The target is a STAS/SEC14 domain-containing protein from Xanthomonadaceae.

Target sequence: MSNTRVVNGPGFRICYDDEPDYLRAYVFDGTDSLEVSSAMWRMLGDECRASAAGRLLVLEDLLSTVDVPGIGQVVDAMFAAGLADVRIAFVELRDDIEGSELGESMCLERGMTIRVFSQEPVARRWLIYGD

Starting binder: QRTKKLSRRYIELILELFRRLRRFLKRASRDHHHRHNRRSRRSSYRHRGYDRSRRRQRRRRRRERLMRRLIRIARRLLAQLQ

Backbone model:
């Protein structure tokens, strides 16, 4: 049985599931912004530490998106959250995959292991089995 | 239907992509020039040469992955202008 829990953030919620090989985080019920994304990544980093998770699957289901100048600051928040050593699969459930992929490239520049997807099954396979 | 009109966000994404591609190309040119001009007075120390080669290979692979990602994003963005 996975441990399922819902935690409130400032202007969004996260549903966590402890899967056998990774931590699953469904982020919902909010409108995205630099502040929301920054808080989200901080919470995700805290949860990975509490769960001793080396693999994280994030499904983002938020309205709106972070302004382009803010994308770099979101990446800074991911690094500050201690996620540099966590393998991350990020599923963009809304229609801004290009913005998310720009963020991915910034993360790769810093040496993080992250990849953006549009579908959870593909993301899960990469997270567990991919190179 | 997936063809997007030029929007402020789309233009900003394209501009940021170009800035990052410019930075990547400048870094790649600098690495090539630096390697091309390098005549090591310190001959290869056996152990240091091996470690340095492994570090260079890791950095080269990371740069190649980043370049492929940036090009893929550019192609996708340009296709959406059609």
């Amino acid at each position: 049985m996975s441990n399922t829990r819902v935690v409130n953030g400032p202007g969004f919620r996260i549903c966590y599931d402890d899967e056998p090989d990774y931590l699953r985080a469904y982020v919902f019920d909010g409108t995205d912004s630099l502040e929301v994304s920054s808080a989200m990544w901080r919470m995700l980093g805290d949860e990975c530490r509490a769960s001793a998770a080396g693999r994280l699957l994030v499904l983002e289901d938020l309205l709106s998106t972070v302004d382009v100048p803010g994308i770099g600051q979101v990446v800074d928040a991911m690094f500050a959250a201690g996620l540099a050593d966590v393998r991350i699969a990020f599923v963009e459930l809304r229609d801004d995959i290009e913005g998310s992929e720009l963020g991915e490239s910034m993360c790769l520049e810093r040496g993080m292991t992250i990849r953006v997807f549009s579908q959870e099954p593909v993301a899960r396979r990469w997270l567990i089995y991919g190179d | 239907q997936r063809t997007k009109k030029l929007s402020r966000r789309y233009i900003e994404l394209i501009l940021e992509l170009f800035r990052r591609l410019r930075r990547f190309l400048k870094r790649a040119s600098r690495d090539h020039h630096h390697r091309h001009n390098r005549r090591s007075r310190r001959s290869s120390y056996r152990h240091r040469g091996y470690d340095r080669s492994r570090r260079r290979q890791r950095r080269r692979r990371r740069r190649e992955r980043l370049m492929r990602r940036l090009i893929r994003i550019a192609r996708r963005l340009l296709a959406q202008l059609q």

All the structures and effects on binding described here are computed by a structure prediction model, and none has been measured in a lab.

The first variant, R69Y, is a poorer predicted binder than the starting design. R69, on the binder's third helix, forms salt bridges with the target's E101 and E104, although it also sits near the like charge of target R115. With tyrosine there, the model cannot place the binder with confidence. A neutral ring probably makes a poor substitute for a positive charge beside these glutamates.

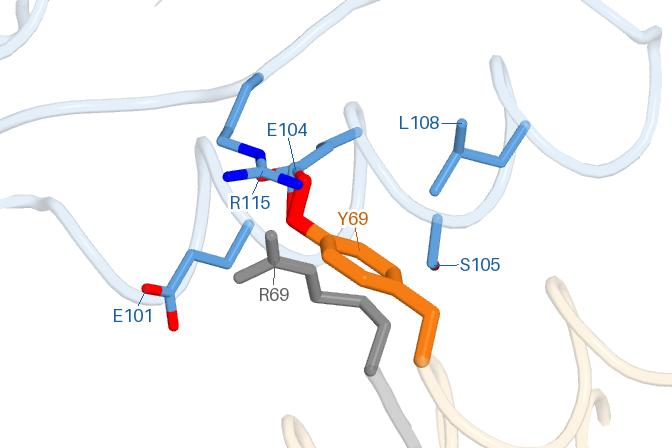
R69Y beside target E101, E104 and R115, with the old side chain in gray, the new one in orange and target residues in blue. These views use one predicted model apiece and draw its polar contacts as dashes; the text goes by what most predictions agree on, which may be fewer bonds.

R9I, on the first helix, also ranks worse than the start. The arginine makes a salt bridge with target D96, hydrogen bonds to T65 and the backbone of V66, and rests against V68. An isoleucine side chain can supply none of those polar interactions, which may be why the variant has no reliable docking position.

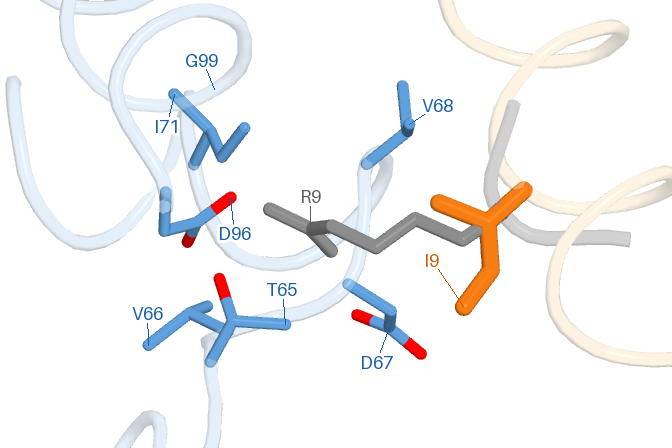
R9I with the target's T65, V66, V68 and D96.

Changed together, L13V/R62F/R69L/Q80K give a poorer predicted binder. In the starting design, binder L13 lies against target V68, R62 grazes L108 and G111, R69 pairs with E101 and E104, and Q80 hydrogen bonds to E98. The new complex is too uncertain to read. Losing the charge at position 69 is again a suspect, but the blame cannot be assigned to any one change.

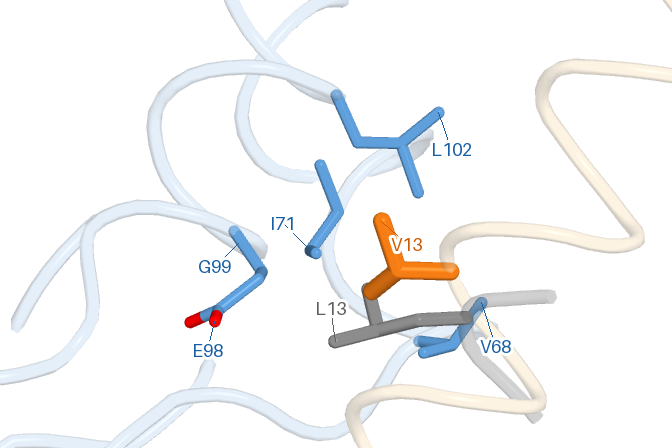
The L13V change near target V68, I71 and L102.

L66V ranks better and becomes the parent, the design on which further changes are made. Leucine at this third-helix position touches the target's S105 and E109, while valine touches L108 and E109. Binder R62 also settles against target L108, and binder E16 loses contact with target M106. The shorter side chain may let the helix sit more comfortably against the patch around L108.

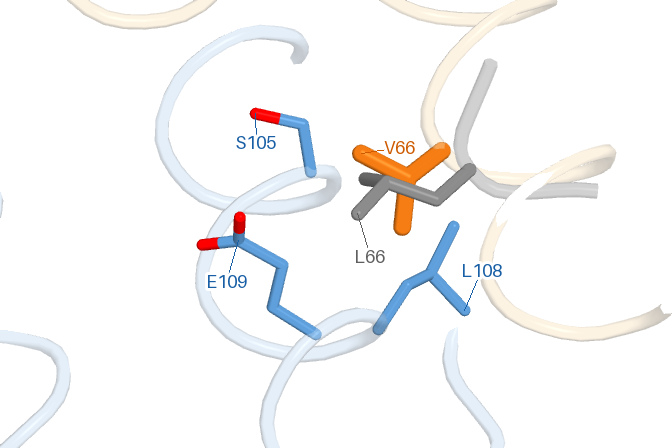
L66V alongside target S105, L108 and E109.

On this new parent, R76F ranks worse. R76, farther along the third helix, leans on target E98 and forms a salt bridge with E101. Phenylalanine keeps the E98 contact, and binder L13 now reaches E98 too, but the bridge is gone. The extra packing apparently does not make up for the lost charge pair.

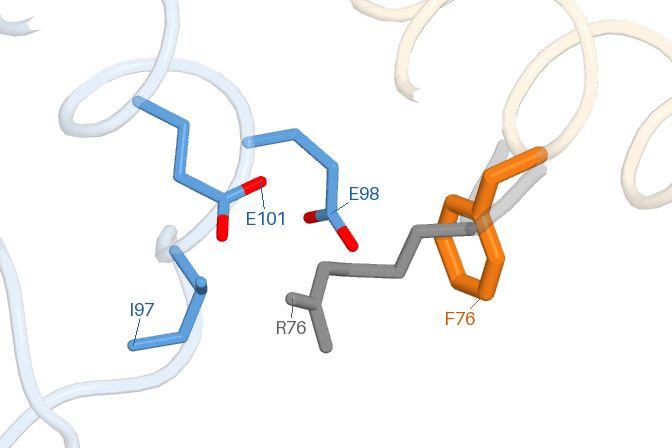
R76F next to the target's I97, E98 and E101.

R76L, at the same site, is a far poorer predicted binder than the parent. Leucine also gives up the salt bridge to target E101, and this time the model finds no convincing arrangement of the two proteins. Both results suggest that a hydrophobic side chain is a poor match for this acidic spot.

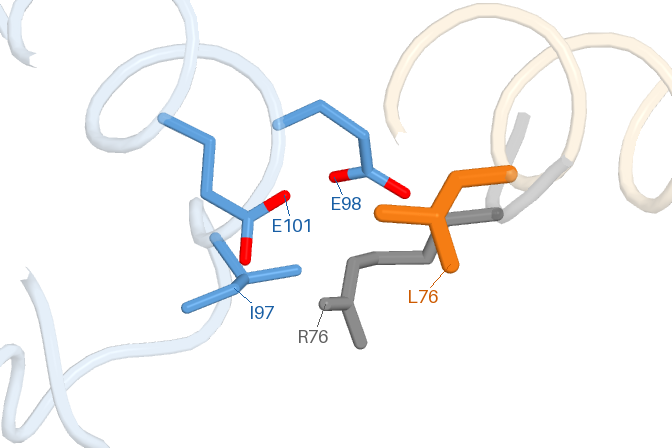
R76L with target I97, E98 and E101 around it.

With R69K, the design is a better predicted binder, and the change joins L66V in the parent. Before the swap, the arginine contacts target E104 and L108, makes a salt bridge with E104 and lies close to target R115. Lysine bridges to both E101 and E104, and in this structure it avoids the close approach to R115. Its smaller charged group plausibly fits better among the target's mixed charges.

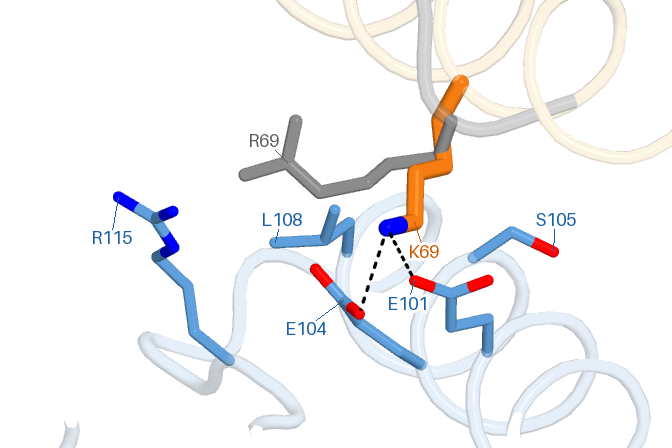
R69K among target E101, E104, L108 and R115.

Reversing that charge with K69E ranks far worse. The lysine's salt bridges to target E101 and E104 are no longer possible, and the binder's placement becomes uncertain. Repulsion between the new glutamate and those of the target is the likely cause.

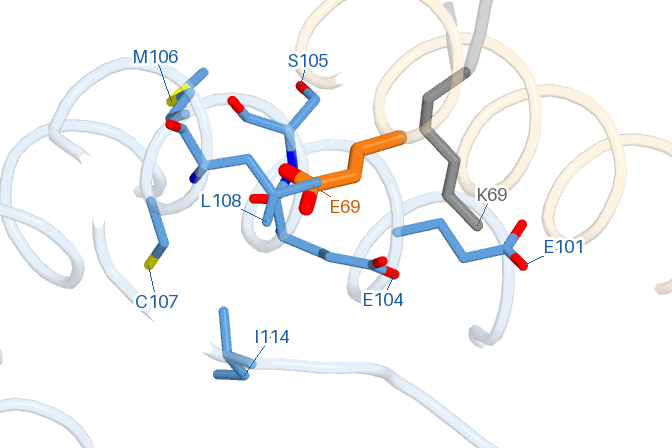
K69E near target E101, E104 and L108, with the variant laid onto the parent's pose.

L70F makes a far poorer predicted binder. L70, on the third helix, sits against target S105, whereas phenylalanine finds no lasting contact with the target. The rest of the interface shifts as well: binder R27 loses its salt bridge to target E109 and binder I73 leaves target E98, while binder L13 and R76 gain contact with E98, and L13 with G99. The ring may be too bulky to fit without disturbing how the helices meet the target.

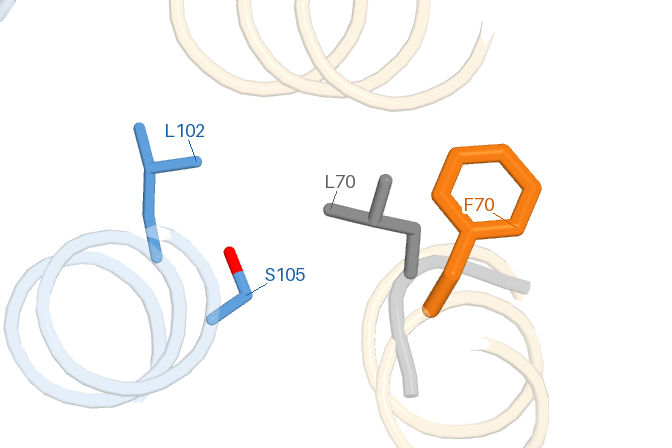
L70F beside the target's L102 and S105.

R27K ranks about the same as the parent and is not kept. The first-helix arginine forms a salt bridge with target E109, and lysine holds no consistent contact in its place. That bridge seems to contribute little.

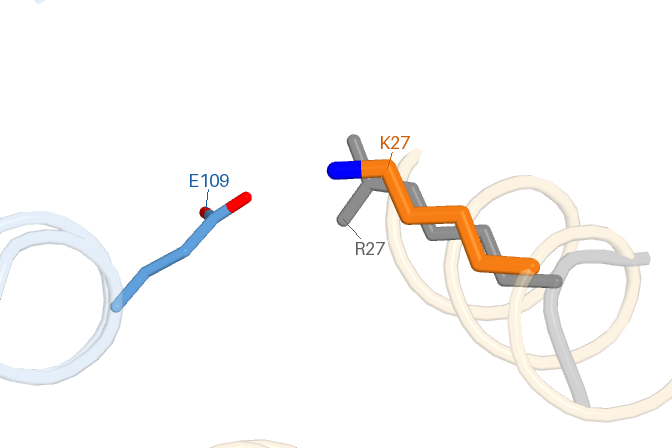
R27K and target E109.

K4P likewise leaves the ranking essentially unchanged, so the parent stays. K4, near the start of the first helix, only brushes target D95, and proline has no regular partner on the target. Proline usually disrupts a helix, but it is often tolerated in the first turn, which may be the case here.

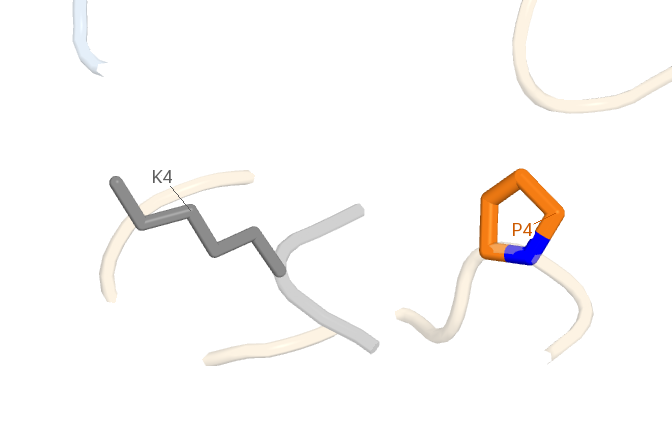
K4P, with the parent binder laid onto the new pose and no target residue near enough to draw.

The combination R20F/I73L/R76K/Q80K is a better predicted binder, and all four changes pass into the parent. On the first helix, F20 gives up the arginine's salt bridge to target E109 and lies across S105, M106 and E109. On the third, L73 keeps the isoleucine's contacts with target E98 and E101 and adds L102. K76 retains the salt bridge to target E101 but now only rests against E98, while K80 turns the glutamine's hydrogen bond with E98 into a salt bridge.

Elsewhere, binder L13 gains contact with target E98 and G99, binder L17 meets target L102, and binder K69 loses its bridge to E101. A reasonable reading is that hydrophobic packing around L102 improves while the neighboring glutamates still have positive partners. Because the changes arrive together, none can take the credit alone.

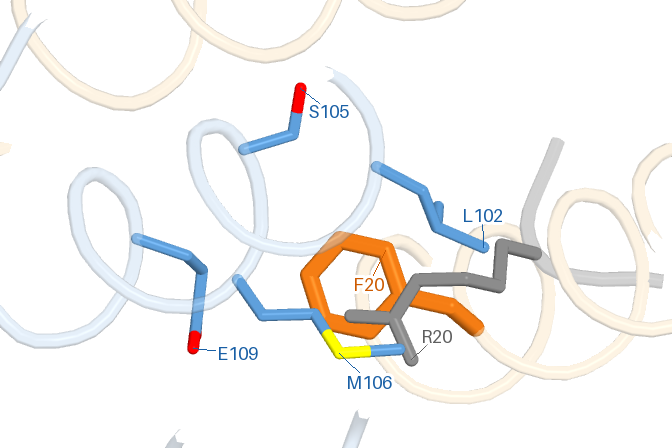
The R20F change with target L102, S105, M106 and E109.

R41W ranks about level with this parent and is left behind. Position 41 is on the binder's second helix, where neither arginine nor tryptophan keeps any contact with the target. That probably explains why such a different side chain matters so little.

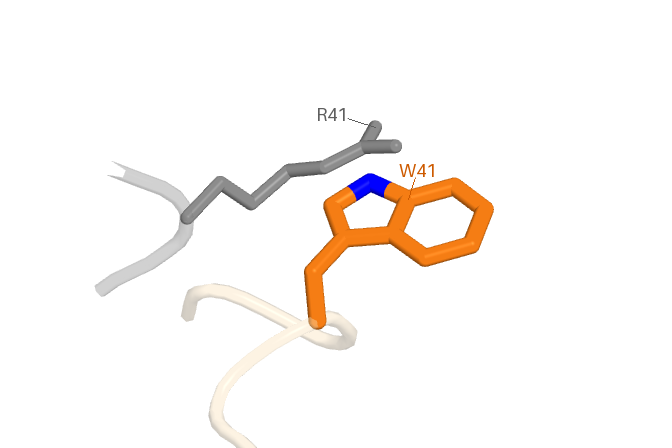
R41W, with the parent binder overlaid on the new pose and no target residue within drawing range.

R75A ranks far worse. This third-helix arginine has no persistent contact with the target, yet with alanine the model can no longer dock the binder confidently. The contacts do not explain the result.

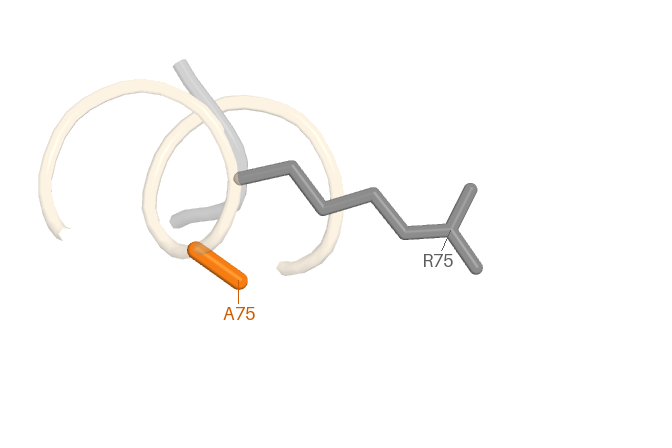
R75A, with the variant placed on the parent's pose and no target residue close enough to show.

R27S is neither a better nor a poorer predicted binder to any clear degree, and the parent keeps its arginine. Serine drops both the positive charge and the salt bridge to target E109. Together with R27K, this suggests that the bridge is dispensable.

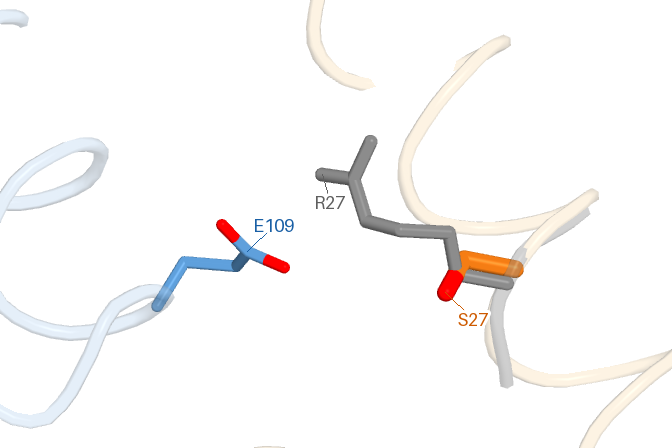
R27S shown with the target's E109.

L73Y ranks worse than the parent. Tyrosine preserves the leucine's contacts with target E98, E101 and L102 and adds a hydrogen bond to the backbone of E98, which binder Y10 now touches too. However, binder L13 parts from target G99, L17 from L102, and L70 from S105. The larger side chain seems to gain its hydrogen bond at the expense of close packing nearby.

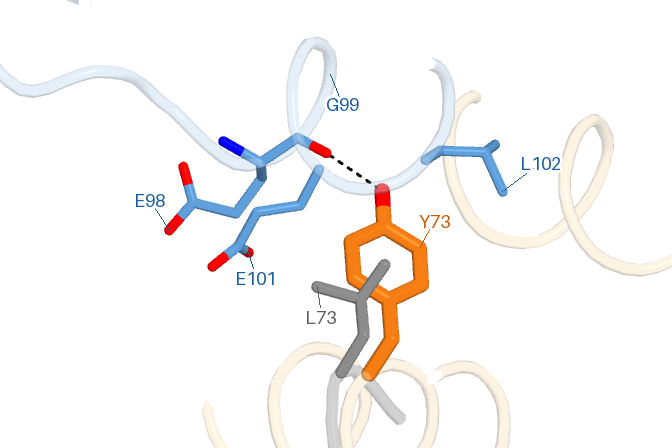
L73Y among target E98, G99, E101 and L102.

Y10F/F20Y/R27Y/K76Y is a far poorer predicted binder. In the parent, binder Y10 skims target E98, F20 covers S105, M106 and E109, R27 pairs with E109, and K76 pairs with E101. The variant yields no trustworthy complex to compare. Removing the charge at position 76 fits the earlier losses there, though the other changes could also contribute.

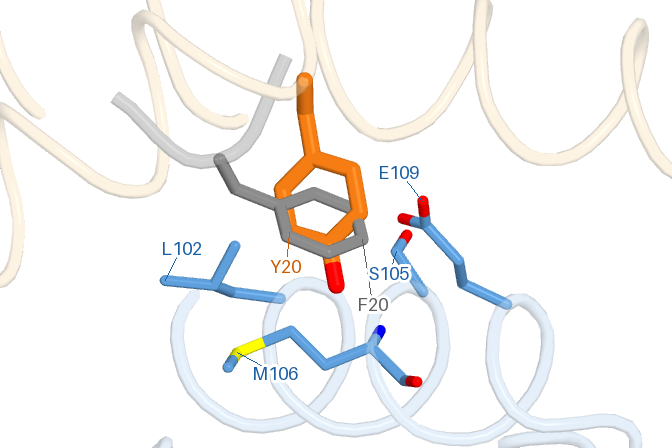
The F20Y change near the target's S105, M106 and E109.

F24V ranks about the same as the parent and is not carried forward. Both phenylalanine and valine touch target E109 from the first helix, so this contact does not appear to need a large ring.

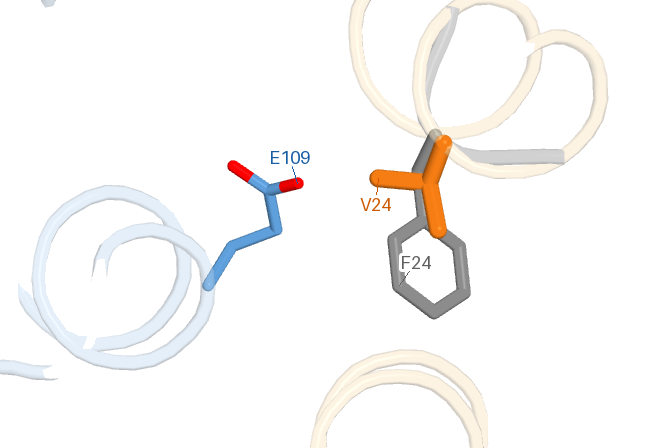
F24V next to target E109.

The best design overall carries R20F/L66V/R69K/I73L/R76K/Q80K. It ranks far better than the start, and its interface is predicted with confidence.

Final binder: QRTKKLSRRYIELILELFRFLRRFLKRASRDHHHRHNRRSRRSSYRHRGYDRSRRRQRRRRRRERVMRKLIRLARKLLAKLQ

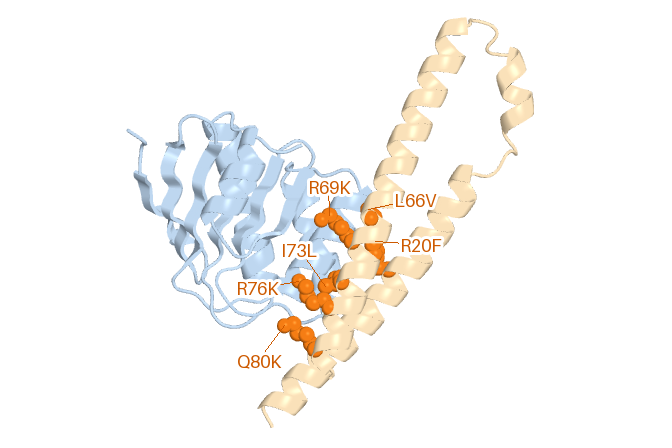
The whole final complex, with the target in pale blue, the binder in pale orange and the side chains that differ from the start as orange spheres.

For this target, the predictions favor a binder whose first and third helices meet the acidic helix running from target E98 to E109. Positive side chains belong opposite its glutamates: in the final model, binder K69 pairs with target E104, K76 with E101 and K80 with E98. The evidence is strongest at positions 69 and 76, where every variant that removes the positive charge ranks worse. Lysine is preferred to arginine at 69, although it too ends up near target R115. At one edge of the site, the predictions favor keeping binder R9, which reaches target D96 and the backbone of V66.

Alongside those charges, they favor hydrophobic side chains of modest size on the third helix: V66 against target L108 and E109, L70 against S105, and L73 against E98, E101 and L102. From the first helix, L13 and L17 cover target V68 and L102, and F20 lies over M106. Binder F20, L73 and K80, like the choice of lysine over arginine at 76, are supported only as a group.

The changes to avoid are neutral or acidic residues at binder position 69, hydrophobic replacements at 9 and 76, and aromatic rings at 70 and 73. R75 is also best retained, for reasons the modelled interface does not reveal. Positions 4, 24, 27 and 41 tolerate the substitutions tried, with little effect on predicted binding.